An arginine on one of the target's helices, its charged tip bordering a patch of aromatic and aliphatic side chains, marked the site addressed here. The target was a hemoglobin from Betaproteobacteria, and the binder was a 65-residue minibinder with three helices.

Target sequence: MCQHASPPTPAAEHHCACQQQAGPHPGKRVPAAPELILPEVPFPSLRVIEALGEHGLRQLVAQHHALLRQSAIGHLFAQDAAQFAQLVERVADFVVEACGGAAQYTPAHGHTCMRTRHFPFTIDEAAREVWLTLLWQALADCAAPAAVREEYWAWMEPFSLRMINRRTTKAQPARWGYAEMAARHA

Starting binder sequence: SFGEYMMDVLFEGKAIFLVHRSGLTEEQKAELRRQIEELAEELEEGEISRKEFFRRVRAAKRALQ

Modelled complex:
């Protein structure tokens, strides 16, 4: 089928599943992550969980992910409803624990390094911007005081830099405060 | 899948959280981060599980206290 020595037009690498979209995936480290400046992450105070409660935090996570699923980066999420719901539950468990609630988050089983695991999708600066934009929208709709929403944002905005696995520029990703993001929505 | 990717991101987040909330001095936190990097290499090589990783992180924290 295909040869590596001067092939005219190799279409597929294997299994003439030639009708399939079997593009190559990065099977190795994502090169952009080592160049990112990762600031300290201010974890939320108890004020956040006191205002929102565990239920309110779970609703915030769920609303954020509902928005994400319908967004320009919605293709990242599993189409299967049960798999999507499991992701949302595990993110919410982490958020609740980080805010000082019940320690329900358990690492998914597995023994492969996070960053060397085969992940077929690019998450770049633009994807992070969509993620943050919709986090802002979910926060704007929640019933928490502005100070609580700002504190949640102050945590998640710098933490979200860890999602980036591909750089599209050499500049560091843009940084936004809560009020600054609000002005972009106005 | 993105779900699996996010679990890896959150796994890193929990390790950061444990250092942040450890009550250690900054010098001790630096040492804990160094030990965490060594444990992460063992995890990456498949020598320990994620459960064992966090068990050892907590043990290292206790030993530094």
């Amino acid at each position: 089928m295909c040869q590596h020595a001067s092939p005219p037009t190799p279409a597929a690498e294997h299994h003439c599943a030639c009708q399939q979209q079997a593009g190559p995936h990065p099977g190795k480290r994502v090169p952009a992550a080592p160049e990112l400046i990762l600031p300290e992450v201010p974890f939320p105070s108890l004020r956040v969980i006191e205002a929102l409660g565990e239920h309110g935090l779970r609703q915030l996570v769920a609303q954020h992910h509902a928005l994400l699923r319908q967004s320009a980066i919605g293709h990242l999420f599993a189409q299967d409803a049960a798999q999507f719901a499991q992701l949302v539950e595990r993110v919410a468990d982490f958020v609740v624990e980080a805010c000082g609630g019940a320690a329900q988050y358990t690492p998914a089983h597995g023994h492969t390094c996070m960053r060397t695991r085969h992940f077929p999708f690019t998450i770049d600066e633009a994807a992070r911007e969509v993620w943050l934009t919709l986090l802002w929208q979910a926060l704007a709709d929640c019933a928490a005081p502005a100070a609580v929403r700002e504190e949640y944002w102050a945590w998640m905005e710098p933490f979200s830099l860890r999602m980036i696995n591909r750089r599209t520029t050499k500049a560091q990703p843009a940084r936004w405060g809560y009020a600054e993001m609000a002005a972009r929505h106005a | 899948s993105f779900g699996e990717y996010m679990m890896d991101v959150l796994f890193e987040g929990k390790a950061i959280f444990l250092v942040h909330r450890s009550g250690l001095t900054e010098e001790q936190k630096a040492e804990l981060r160094r030990q965490i990097e060594e444990l992460a290499e063992e995890l990456e090589e498949g020598e320990i599980s994620r459960k064992e990783f966090f068990r050892r992180v907590r043990a290292a924290k206790r030993a530094l206290q």

All structures and outcomes came from computation, not from laboratory measurement. Each candidate was made from the best design so far, called the parent, and compared with it. Mutations always refer to binder residues.

The first candidate carried Phe11→Tyr in helix 1, where the phenylalanine rested against target Met114. Predicted binding was essentially unchanged, so the parent stayed. The tyrosine only grazed target Thr106 and the binder shifted, suggesting that an added hydroxyl offered little here.

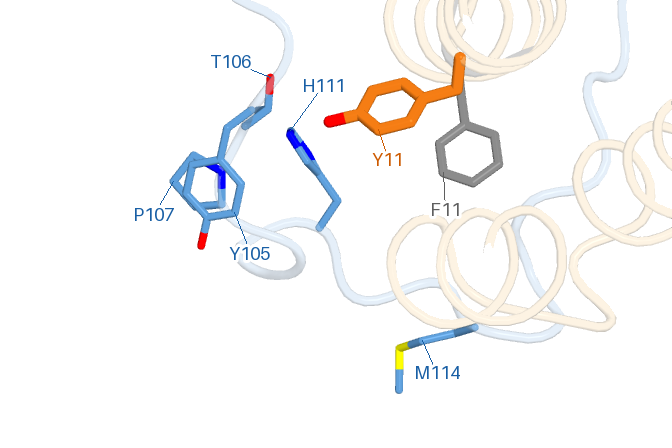
Phe11→Tyr near target Thr106 and Met114, with the old side chain gray, the new one orange and target residues blue. Only one of the repeated predictions is pictured each time, with dashes for its possible hydrogen bonds; the text counts only contacts that most of the models share.

Phe2→Met replaced a ring nestled among target Leu76, Phe77, Leu87, Phe119 and Ile123. It was predicted to leave binding about the same and was not kept. Methionine retained the contacts with target Leu76, Phe77 and Ile123, and a backbone hydrogen bond to Leu76 may have offset the lost packing.

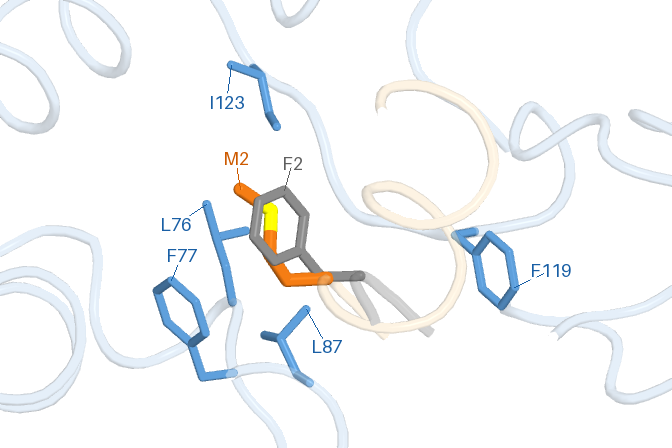
Phe2→Met among target Leu76, Phe77, Leu87, Phe119 and Ile123.

Lys14→Gly removed a salt bridge to target Glu97 and a hydrogen bond to the backbone of target Tyr105. Modelled binding hardly moved, and the parent remained. Glycine merely brushed target Phe94, so the lysine's polar bonds may have barely repaid the cost of displacing water.

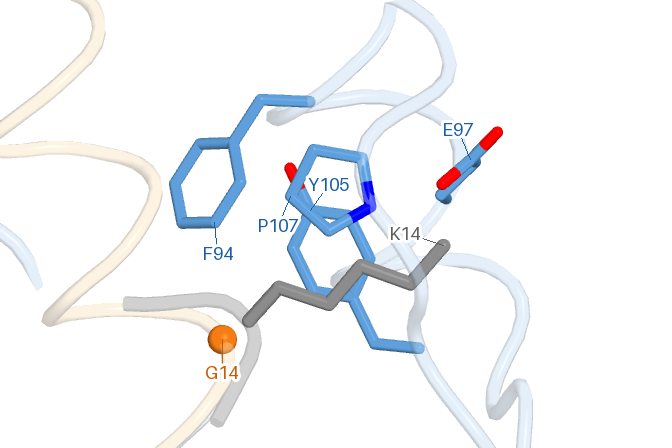
Lys14→Gly beside target Phe94, Glu97 and Tyr105.

Phe11→Ala cut the ring lying against target Met114 down to a methyl group. This was predicted to strengthen binding greatly, and the candidate became the parent. Alanine made no lasting contact, but the binder resettled, bringing its Phe2 and Tyr5 against target Phe121 and its Phe17 against target Glu97. Since tyrosine had made no difference, either bulky ring probably obstructed a better fit.

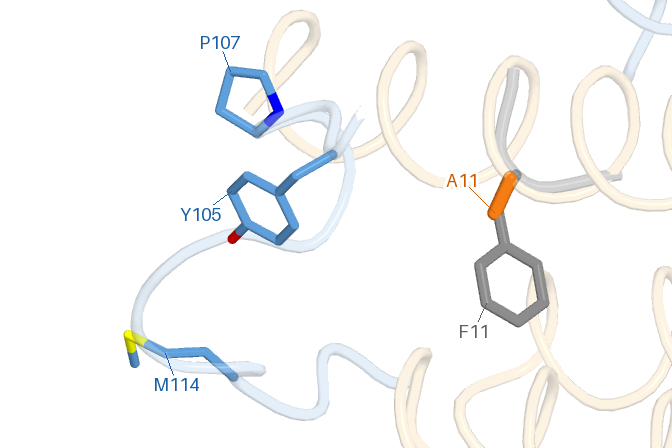
Phe11→Ala near target Tyr105, Pro107 and Met114.

In Lys14→Ala/Glu47→Asp, the original lysine by now only skimmed target Phe94 and Glu97, while the loop glutamate lightly touched target Arg115 and Arg117. The pair was predicted to weaken binding and was dropped. Ala14 settled against target Phe94 and Tyr105, Asp47 grazed target Met114 and Arg115, and binder Phe17 lost target Glu97. The earlier tolerance of glycine at position 14 cast some suspicion on Asp47, but the parent had since changed and neither mutation was isolated.

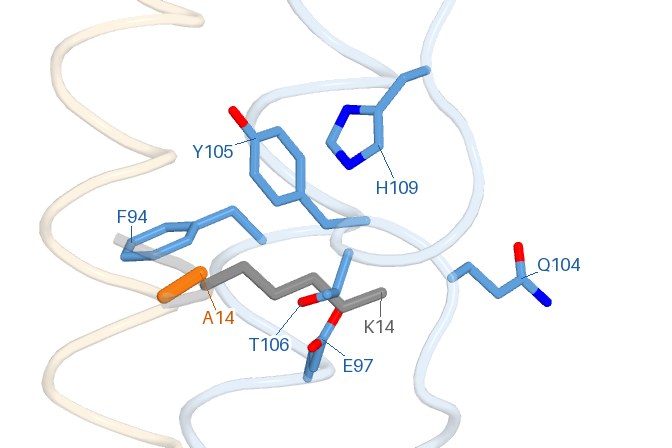
Lys14→Ala beside target Phe94, Glu97 and Tyr105.

Arg21→Ser shortened a helix 1 residue that had no stable target contact in this parent. The mutation was predicted to impair binding severely and was rejected. Serine also made no contact, the binder shifted, and its Val9 left target Arg162. The contacts did not explain so large an effect, though serine's low helix propensity may have contributed.

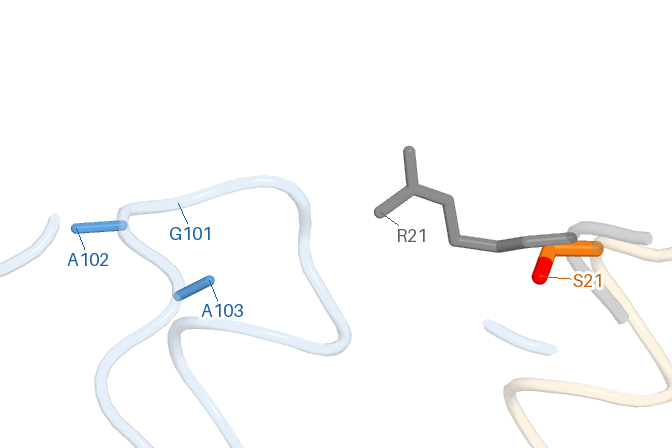
Arg21→Ser with target Gly101, Ala102 and Ala103.

Met7→Glu placed a negative charge where methionine had lain against target Arg90 and Ala108. Binding was predicted to improve, and the mutation was carried forward. Glutamate formed a salt bridge with target Arg90 and a hydrogen bond with target Tyr105 while keeping the Ala108 contact. As the binder moved, its Leu10 also reached target Arg90. A carboxylate probably suited these polar partners better than methionine, which offered mainly packing.

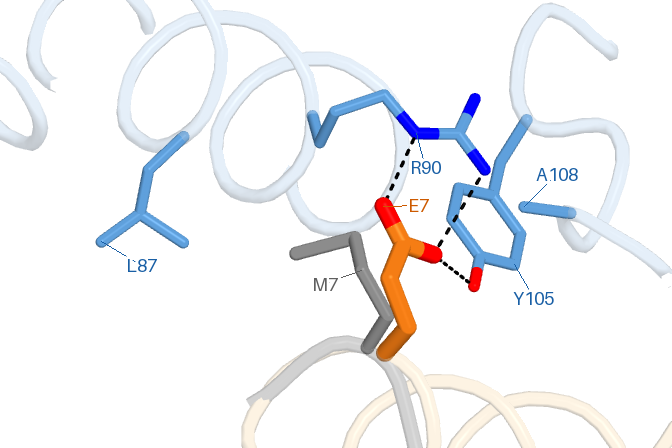
Met7→Glu among target Leu87, Arg90, Tyr105 and Ala108.

Leu10→Ala trimmed a side chain seated among target Arg90, Val91, Phe94 and Tyr105. It was predicted to weaken binding drastically and was discarded. No reliable bound arrangement emerged, so new contacts could not be assigned. The leucine was likely a hydrophobic anchor that alanine was too small to replace.

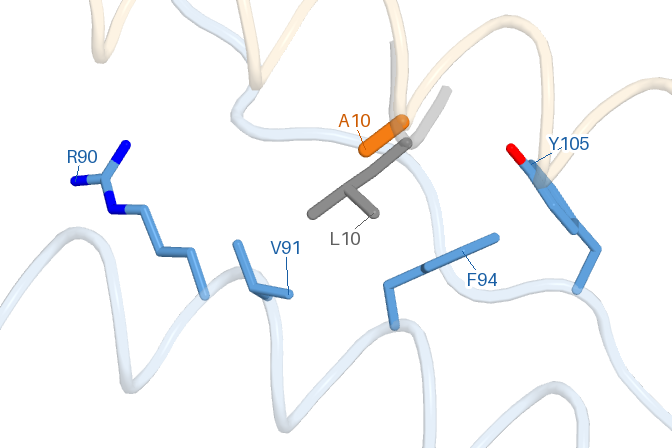
Leu10→Ala among target Arg90, Val91, Phe94 and Tyr105.

In helix 2, Glu44→Thr altered a residue in glancing contact with target Arg117 and Asn165. No appreciable change in binding was predicted, and the parent stood. Threonine still grazed Arg117, which gained a hydrogen bond to the backbone of binder Ile48. The position seemed too peripheral to matter much.

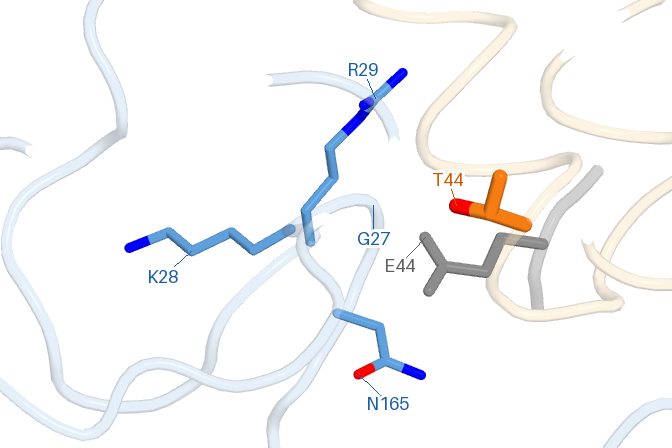
Glu44→Thr with target Lys28, Arg29 and Asn165.

Ile16→Leu/Phe17→Leu changed neighbours that both leaned on target Phe43, the isoleucine also meeting target Arg162 and the phenylalanine target Glu97 and Ala98. Together they were predicted to strengthen binding, and both entered the parent. The leucines kept the same partners, while binder Arg21 gained a hydrogen bond to the backbone of target Glu97. A better fit or leucine's preference for helices could have been responsible, but neither mutation could be credited alone.

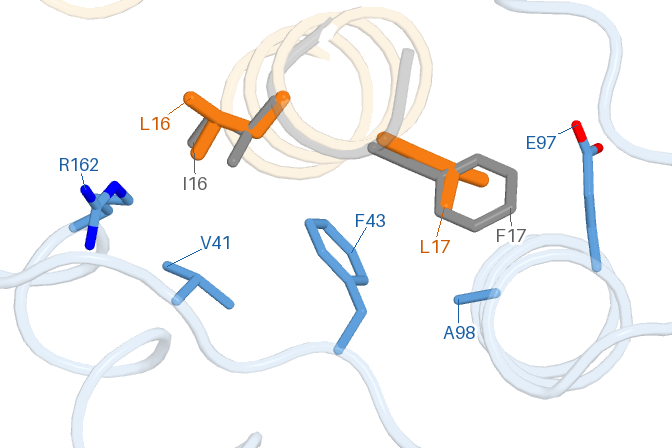
Ile16→Leu/Phe17→Leu near target Phe43, Glu97, Ala98 and Arg162.

Leu16→Trp/Glu44→Thr enlarged the residue against target Phe43 and Arg162 and replaced the glutamate skimming target Arg117, Phe119 and Asn165. The combination was predicted to impair binding and was set aside. Tryptophan kept the leucine's partners and Thr44 met target Arg29, but binder Arg33 and Glu37 lost their packing against target Glu40 and Leu38. Because Glu44→Thr had been neutral in the previous parent, tryptophan's bulk was the likelier cause.

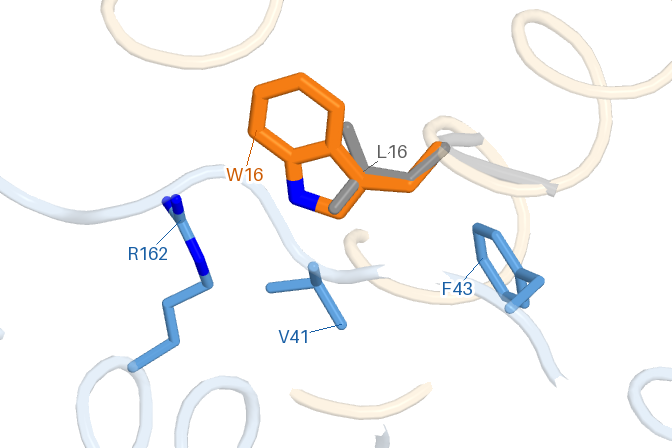
Leu16→Trp beside target Val41, Phe43 and Arg162.

Arg21→Met exchanged the arginine now hydrogen-bonded to the backbone of target Glu97. Predicted binding held steady, and the parent was retained. Methionine found no lasting partner, although binder Met6 came against target Met163. Set beside the serine result, this suggested that a long, helix-friendly side chain mattered more here than charge.

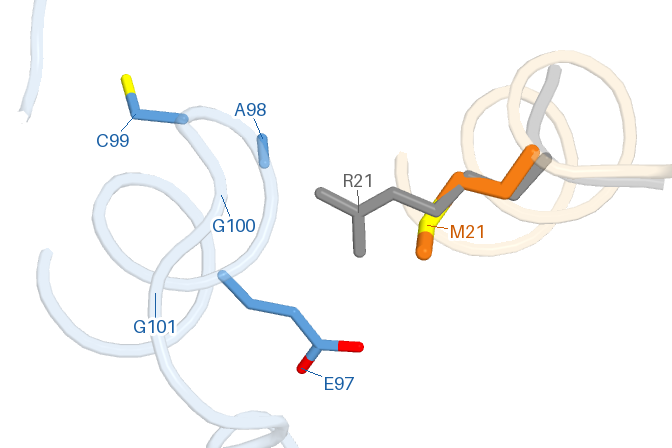
Arg21→Met near target Glu97, Ala98 and Cys99.

Arg50→Gln/Lys51→Glu changed two helix 3 residues resting on target His109. The arginine also hydrogen-bonded to the backbone of target Ala108 and lay near the like-charged target Arg117. The predicted effect on binding was negligible, and neither mutation was kept. Gln50 preserved the Ala108 bond, whereas Glu51 had no steady contact. Relief of repulsion may have balanced the lost packing.

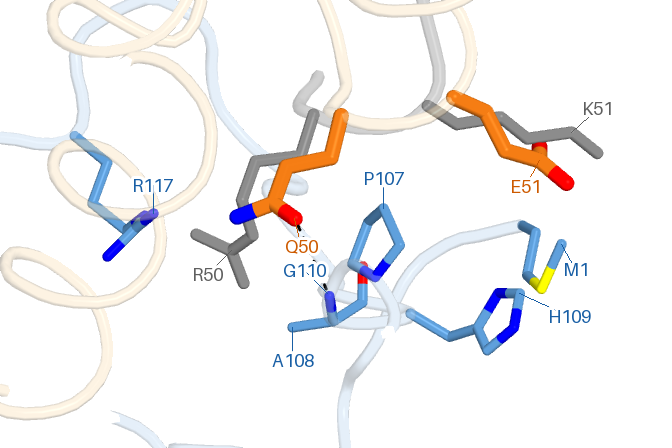
Arg50→Gln/Lys51→Glu near target Ala108, His109 and Arg117.

Asp8→Asn neutralized a helix 1 residue that formed a salt bridge with target Arg117. Binding was predicted to stay much the same, leaving the parent in place. Asparagine only brushed target Arg117 and Phe119, implying that this bridge contributed little overall.

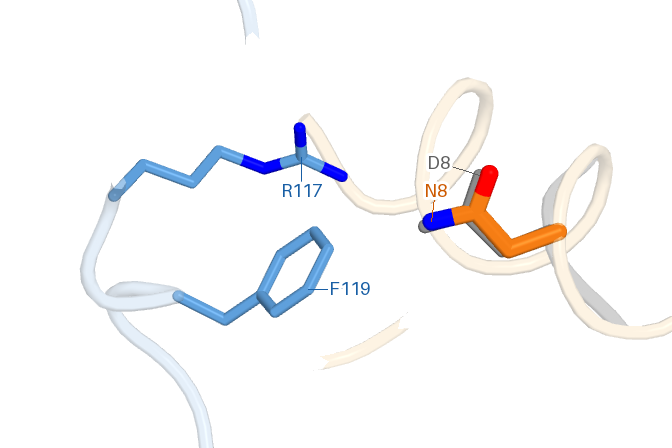
Asp8→Asn beside target Arg117 and Phe119.

Gly3→Met/Ser49→Leu enlarged a helix 1 glycine just touching target Leu87 and a loop serine just touching target Met114. The candidate was roughly level with the parent in predicted binding and was not adopted. Met3 lay against target Gln86 and Leu87, and Leu49 against target His111, Thr112 and Met114. The added packing may have been too exposed to help.

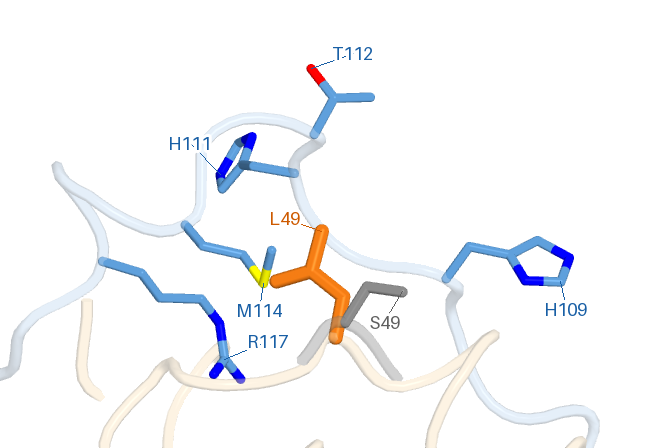
Ser49→Leu near target His111, Thr112 and Met114.

Leu43→Asp/Glu45→Tyr changed helix 2, where the leucine grazed target Arg117 and the glutamate had no consistent partner. These mutations were predicted to weaken binding and were not kept. Asp43 formed a salt bridge with target Lys28 and Tyr45 made no steady contact, while the binder shifted and its Lys51 lost target His109. Aspartate may have unsettled the helix or drawn it aside, though the two effects were not separated.

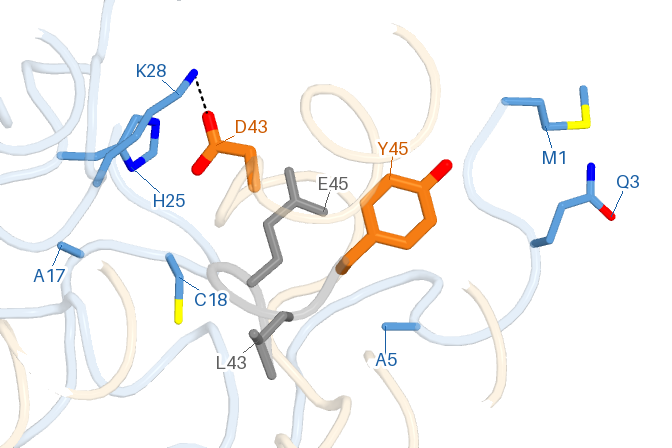
Leu43→Asp/Glu45→Tyr with target Cys18, His25 and Lys28.

The best design overall carried Met7→Glu/Phe11→Ala/Ile16→Leu/Phe17→Leu. It had a confidently modelled interface and was predicted to bind far better than the starting binder.

Final binder sequence: SFGEYMEDVLAEGKALLLVHRSGLTEEQKAELRRQIEELAEELEEGEISRKEFFRRVRAAKRALQ

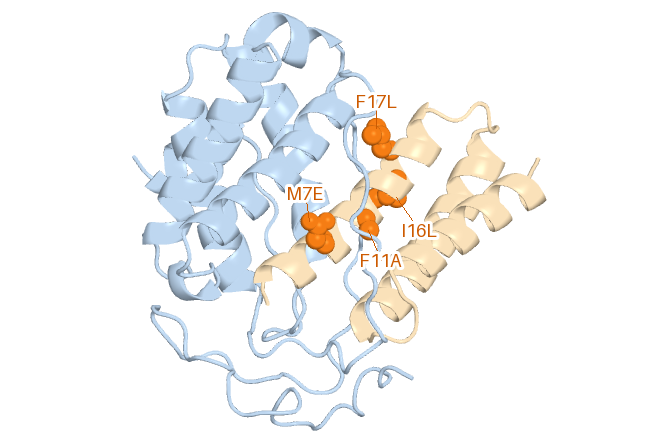
The whole final complex, with the target pale blue, the binder pale orange and side chains that differ from the start as orange spheres.

The predictions favored an interface carried by binder helix 1. Position 10 needed a substantial hydrophobic side chain such as leucine to sit against target Val91, Phe94 and Tyr105, while position 11 did best with a small alanine. Glutamate was preferred at position 7, facing target Arg90 and Tyr105, as was a pair of leucines at 16 and 17 against target Phe43. Binder Phe2, Tyr5 and Val9 covered the hydrophobic surface that includes target Leu76, Phe121, Ile123 and Met163, with methionine tolerated at position 2. Position 21 accepted a long side chain, either arginine or methionine.

The predictions argued against alanine at binder position 10, an aromatic ring at 11, serine at 21 and probably tryptophan at 16, as well as the pairs Lys14→Ala/Glu47→Asp and Leu43→Asp/Glu45→Tyr. Extra contacts from the binder's loop or second helix brought no predicted gain, whereas matching side-chain size and polarity along helix 1 did.